Scientist: The target is bacterial orotate phosphoribosyltransferase: MTKEEVLDILGRTGAILNGHFLLSSGLHSDKYIQCALTLQYPKYAAWFARAIADKFRTEMITVVLSPALGGIVLGQEVAKAVGARAIFTEREEGKMVLRRGFTLDKNDRVLVVEDVITTGSTVEELINLVKENGARLIGVASIVDRSTEKLSFKDRFEYLVKIPLKNYTEDKCPLCKEGIPLVKLGSRGLK

The starting design is a 63-residue minibinder: QSYDFDEFELVKARDAFYNSGDAALKEELSKLTKKELYKKLKDAKDNSEYLFYNAVLNFYHLD

Modelled complex:
Amino acid sequence: MTKEEVLDILGRTGAILNGHFLLSSGLHSDKYIQCALTLQYPKYAAWFARAIADKFRTEMITVVLSPALGGIVLGQEVAKAVGARAIFTEREEGKMVLRRGFTLDKNDRVLVVEDVITTGSTVEELINLVKENGARLIGVASIVDRSTEKLSFKDRFEYLVKIPLKNYTEDKCPLCKEGIPLVKLGSRGLK
Amino acid sequence: QSYDFDEFELVKARDAFYNSGDAALKEELSKLTKKELYKKLKDAKDNSEYLFYNAVLNFYHLD
């Protein structure tokens, strides 16, 4: 899949919006991203998962690990595409843990998968869990890389498209300077 | 100037534009650049006009 094909699918499903947005942080941005709006369509989830799987096809991945809830759908589809089992972490008292009887051991070759990566902090927690269980981390994959600075992890990272988060204080926002009206996204989510 | 739209209103506007049957209008609007569409957003007179041109922007110019 090309970057343009990925962007087209994300846009057609409403997962990327261009404009002038007020983020919850109080910063301004020209983009808003919610991959769940694409991943609700199994055909698109499967296409993205195949594209990710192709980047790792020689690695003999045994487990795809993703964070609940946002990573589960993509993680399942990637696991299907690479011929692995899919497991996920849940947050329990602030810590990412394996529940439901999921296990990792020294024979596992693990791919960590999330839909969007910004700082890498969530992924870093999953990487640490893989290593603490004695399993081998093969790498990290996502649909979207939003990072603008150095990620918190150094392991292999593959992505389908890079869309850096450009954000600004009000006084430095180029869209404010151009007079583009600000959209204050409400509290209601698209679901 | 600011608006209090949620992401649902923006997505619905884009879907409505996508599903419209006015092929001649769509062809005309496809010729607008991203810069021209941001100017349409700046010059929008009301909520409906803003949502319409935001839908055009998000239909043709995702990058």

How does it sit?

Colleague: Its opening strand pairs through backbone hydrogen bonds with target L182, K184 and G186. Its first helix rests L10 on target L17 and F21, while its last helix and tail gather around target N18. These structures and every outcome are computed, with nothing measured in a lab.

Scientist: What does Y50H do, in the binder's last helix?

Colleague: It ranks worse. Tyrosine lies against target P181 and V183, but the smaller histidine reaches only P181, probably covering that nonpolar patch less well. Binder D6 also loses its salt bridge to target R188.

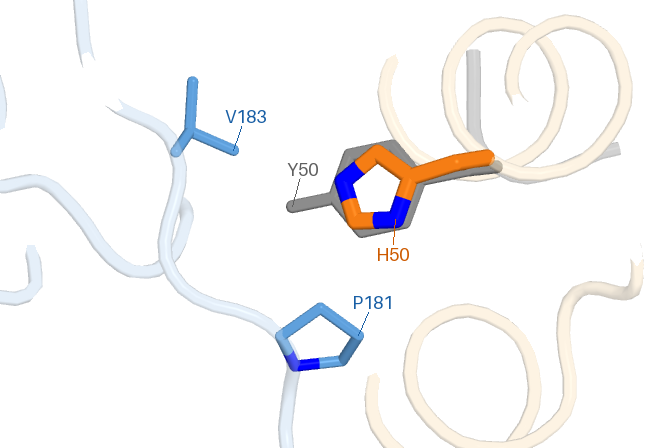
Y50H beside target P181 and V183, with the old side chain gray, the new one orange and target residues blue. Only one of the repeated predictions is pictured each time, with dashes for its possible hydrogen bonds; some don't hold up in repeat predictions, and the text doesn't count them.

Scientist: And E7D+L10Y, in the first helix?

Colleague: That comes out behind in the prediction, with no reliable placement of the binder. Tyrosine may be too bulky for leucine's spot against target L17 and F21, though E7D could contribute.

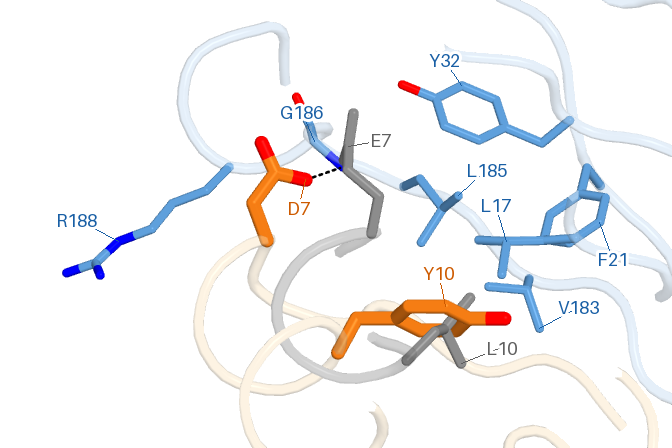
E7D+L10Y near target L17, F21 and Y32.

Scientist: How about D6K, on the strand?

Colleague: The ranking hardly moves. Lysine gives up the salt bridge to target R188 and only grazes G186, while binder F5 gains a backbone hydrogen bond to target K184. That salt bridge looks dispensable.

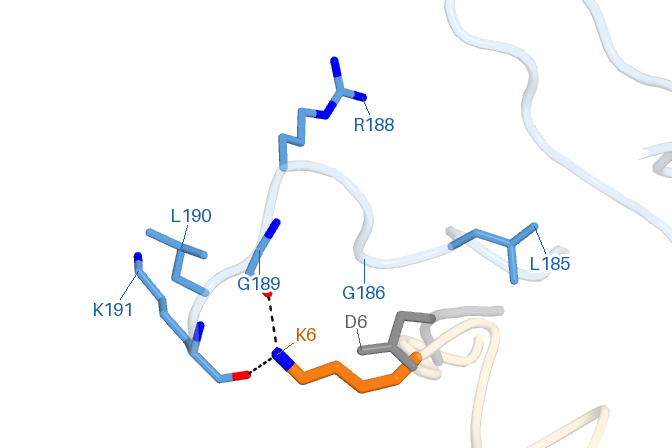
D6K near target G186 and R188.

Scientist: What about Y38H+Y50A?

Colleague: It ranks lower. In the third helix, histidine keeps Y38's contact with target I180 but trades a hydrogen bond to G19's backbone for one to E178. Alanine at 50 loses both target P181 and V183. Either mutation could be responsible.

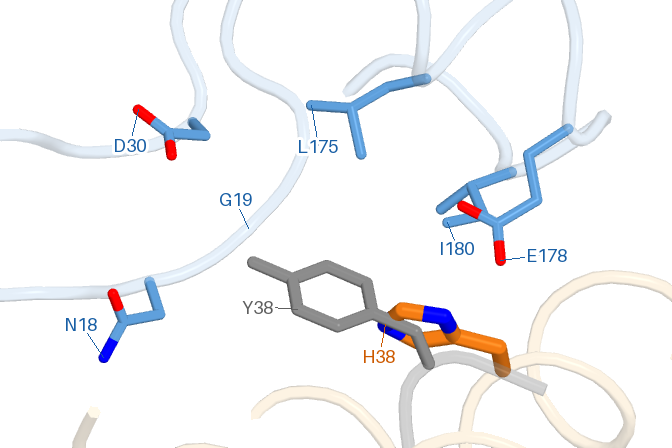
Y38H near target G19, E178 and I180.

Scientist: And S2A+L10A?

Colleague: The design falls far behind in the prediction, and its pose becomes uncertain. In the parent, S2 touches target L182, and L10 meets L17 and F21. I suspect the loss of leucine's hydrophobic bulk, but the mutations come together.

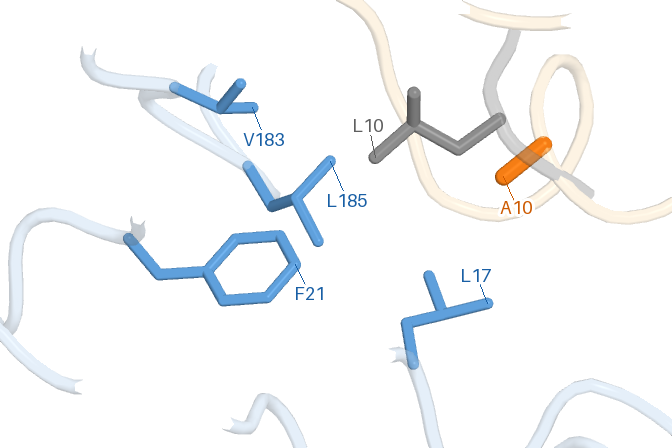
L10A near target L17 and F21.

Scientist: What happens with N58S, in the last helix?

Colleague: It is predicted to weaken binding. Serine keeps the hydrogen bond to target N18's backbone and the contact with L17, but no longer nestles against N18. Binder L10 also loses target F21. The hydrogen bond alone seems insufficient.

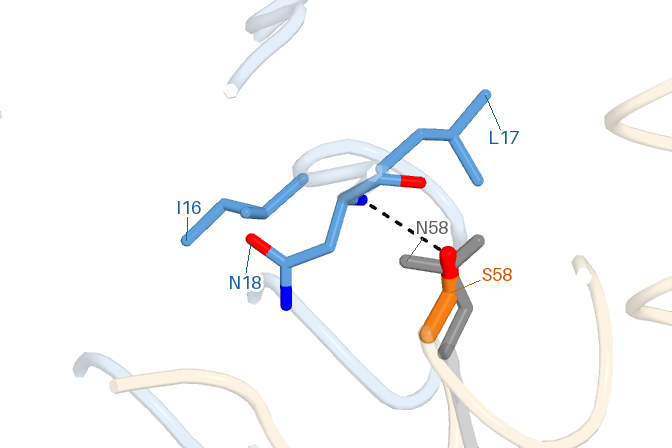
N58S beside target L17 and N18.

Scientist: How does L10M+R14N fare?

Colleague: Far worse in the ranking, with no dependable pose. The mutations replace the leucine against target L17 and F21 and the arginine that bonds to the backbone of target G11 and R12, so the first helix may lose two supports.

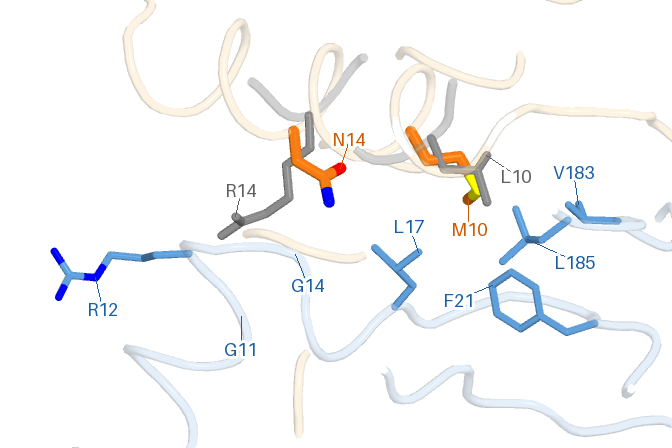
L10M+R14N near target G11, R12, L17 and F21.

Scientist: And E7V?

Colleague: It comes out ahead in the prediction and becomes the parent. Glutamate only skims the target, whereas valine settles against target Y32 and L37, a hydrophobic surface that plausibly prefers an uncharged neighbor. Binder R14 also swaps its hydrogen bond to target G11 for a salt bridge with D8.

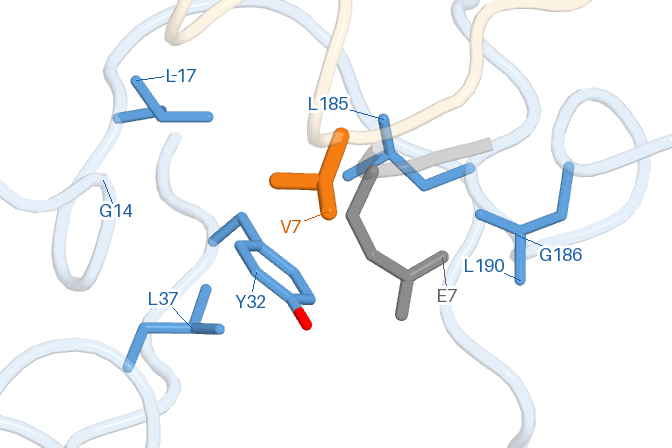
E7V beside target Y32 and L37.

Scientist: What does Y50F do?

Colleague: It ranks far lower, and the binder's placement becomes unclear. Only a hydroxyl is removed, and the parent's Y50 simply leans on target V183, so the contacts don't explain a drop this large.

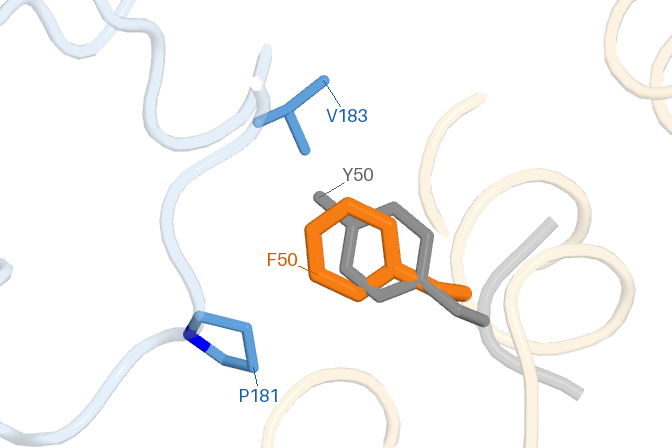
Y50F laid onto the parent's pose, near target P181 and V183.

Scientist: And A16D+K42R?

Colleague: This ranks better and is carried forward. Binder position 16 has no stable target contact either way. Arginine at 42 keeps lysine's contact with target G179 but loses its hydrogen bond to E178's backbone. Binder V7 shifts from target L37 to L185, and binder R14 trades target D8 for G11 again. None of this clearly accounts for the gain.

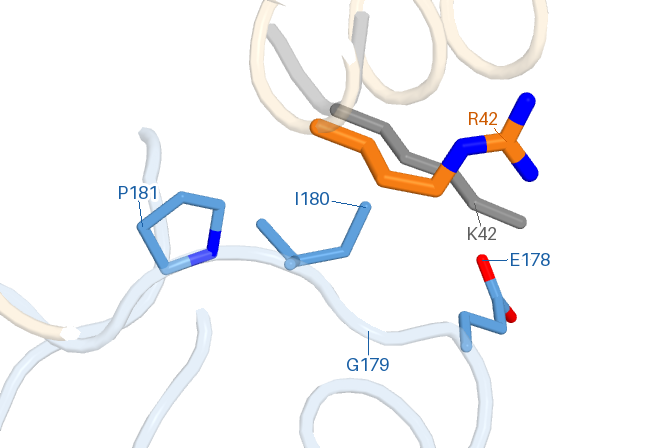
K42R near target E178 and G179.

Scientist: What about N54L+N58Y?

Colleague: It ranks worse. Both asparagines' hydrogen bonds to target N18's backbone disappear. Leucine meets target P181, and tyrosine spreads across L17, F21, I180 and V183, but the binder shifts and the start of its strand loses target P181 and L182. The new contacts apparently don't repay those losses.

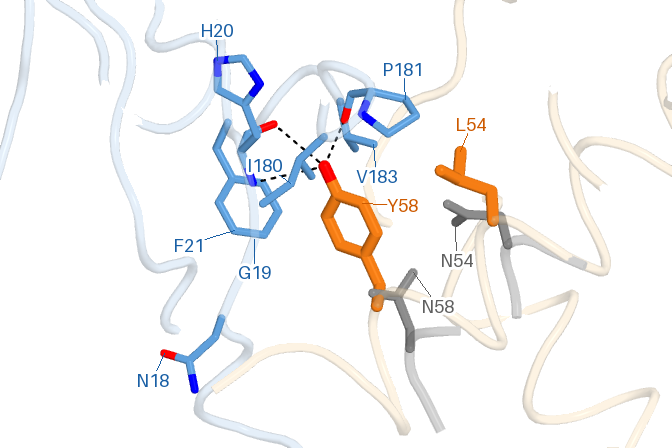
N54L+N58Y, with the old binder laid onto the new pose, near target N18, F21, P181 and V183.

Scientist: And V11A, in the first helix?

Colleague: It comes out behind in the prediction. Valine only brushes target R12, T13 and G14, and alanine stops reaching R12. Binder F5 loses a backbone hydrogen bond to target K184, but other contacts form, leaving the cause unclear.

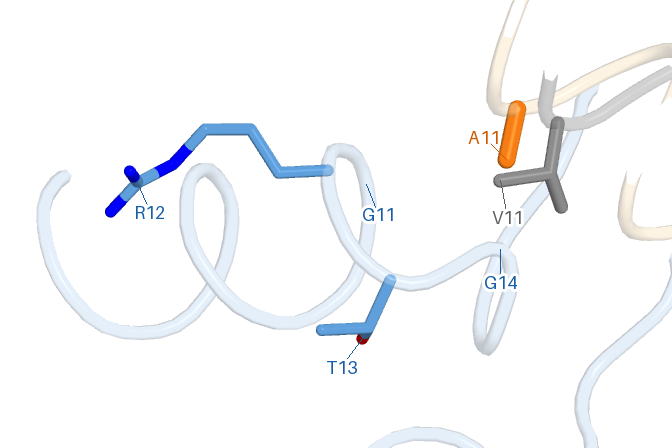
V11A near target R12, T13 and G14.

Scientist: What about R14N alone?

Colleague: That is predicted to weaken binding. Arginine lies along target G11 and R12 and bonds to G11's backbone, which asparagine seems too short to do. A pose survives here, hinting that L10M added to the earlier pair's drop, though the parents differ.

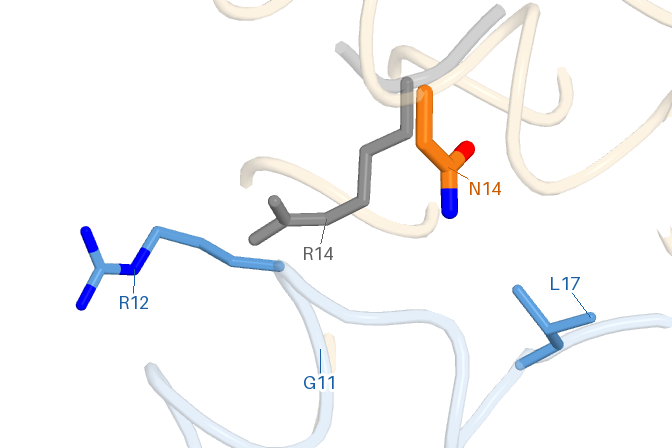
R14N near target G11, R12 and L17.

Scientist: How does L41M+N58G do?

Colleague: It ranks far worse. Position 41, in the third helix, only skirts the target with either residue. Glycine at 58 loses the hold on target L17 and the hydrogen bond to N18, and may loosen its helix. That makes it the likelier cause, though it isn't isolated.

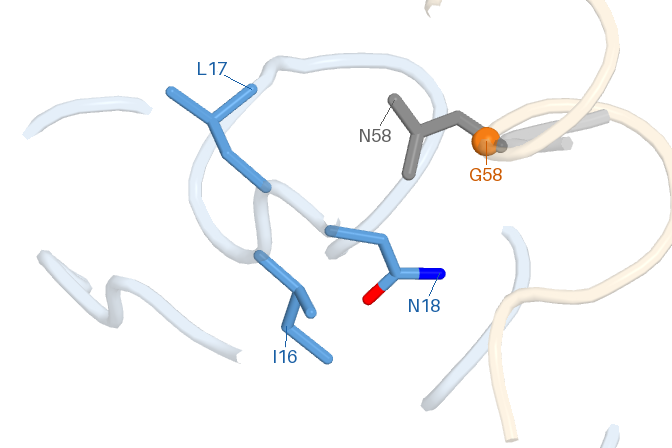
N58G near target L17 and N18.

Scientist: And E9V+D15L, in the first helix?

Colleague: The pair ranks lower. Position 9 stays clear of the target, position 15 still just grazes target R12, and binder V7 loses target L185. Replacing exposed acids with hydrophobic side chains seems to buy no packing.

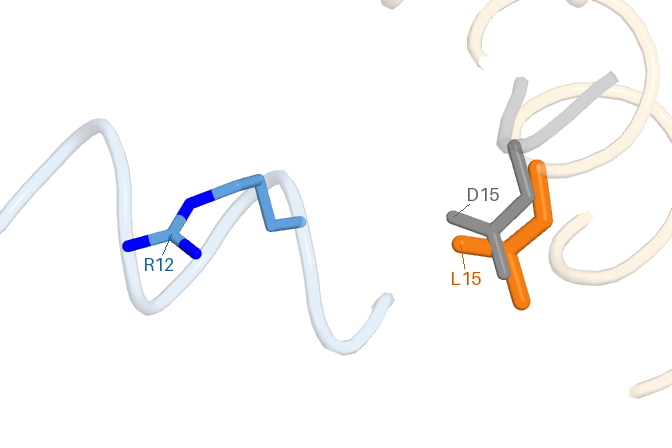
D15L near target R12.

Scientist: What about Y50M+L57H?

Colleague: It comes out far behind in the prediction. Methionine touches target P181 instead of V183, while histidine keeps leucine's contact with N18. Binder Y38 also loses its hydrogen bond to target G19. This fits a preference for tyrosine at 50, although L57H may share the blame.

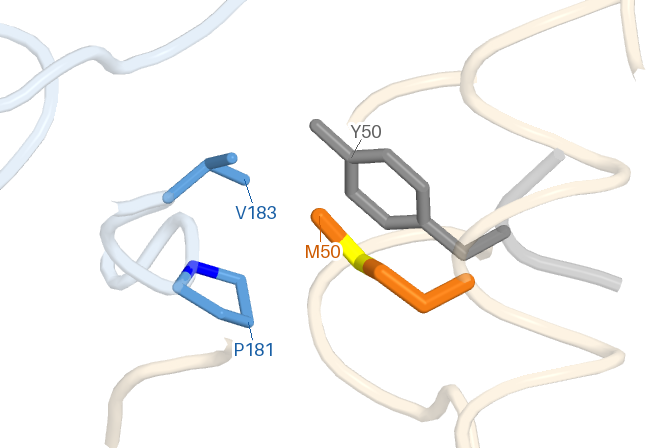
Y50M near target P181 and V183.

Scientist: And D4N+D6T, on the strand?

Colleague: That is predicted to strengthen binding, and it is kept. Position 4 still only brushes target K184, while threonine rests on G186 in place of aspartate's contact with R188. Binder R14 switches from its bond with target G11 to the D8 salt bridge. Threonine's liking for strands may help, but neither mutation can be credited alone.

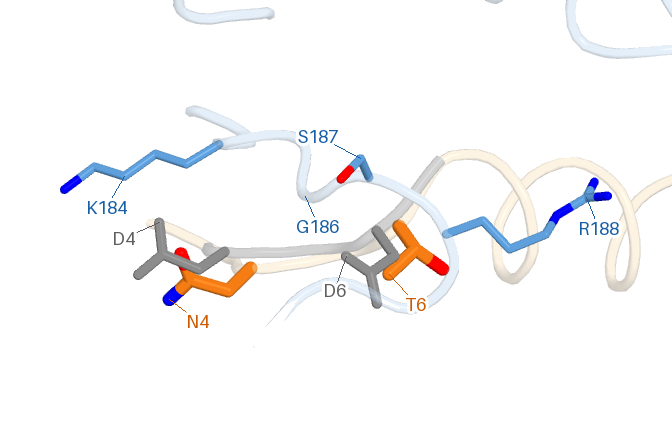
D4N+D6T near target K184, G186 and R188.

Scientist: Which design is best overall?

Colleague: That last one, with D4N+D6T+E7V+A16D+K42R. It ranks far better than the start, and its predicted interface is confident: QSYNFTVFELVKARDDFYNSGDAALKEELSKLTKKELYKKLRDAKDNSEYLFYNAVLNFYHLD

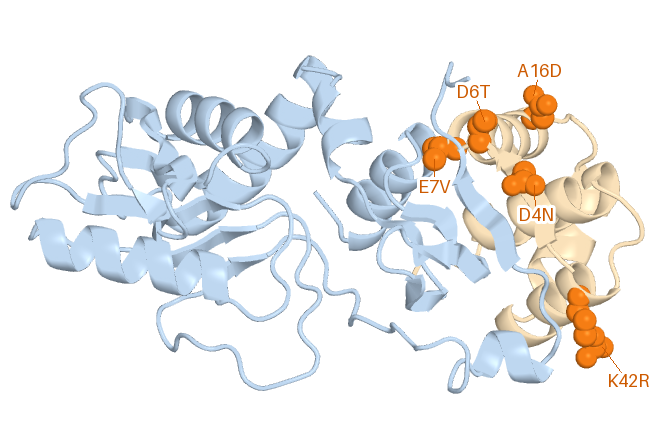
The final complex, target pale blue and binder pale orange, with side chains that differ from the start as orange spheres.

Scientist: So what does this target want from a binder?

Colleague: The predictions favor a strand paired with target L182 to G186, with no need for a salt bridge to R188. In the first helix they favor valine at 7 against target Y32 and L185, valine at 11, and arginine's reach at 14 toward target D8, G11 and R12. Leucine at 10, on target L17 and F21, looks important, though it only ever changes alongside another residue.

Elsewhere they favor tyrosine specifically at binder position 50, against target V183, and asparagine at 58, bonded to target N18's backbone. Binder Y38 and N54 also bond to the target's backbone, but the evidence for them comes from paired mutations. The changes to avoid, on these predictions, are shortening side chains at 11, 14 or 58, replacing Y50, trading the bonds to target N18 for bulk, and adding hydrophobic residues where they have nothing to rest on.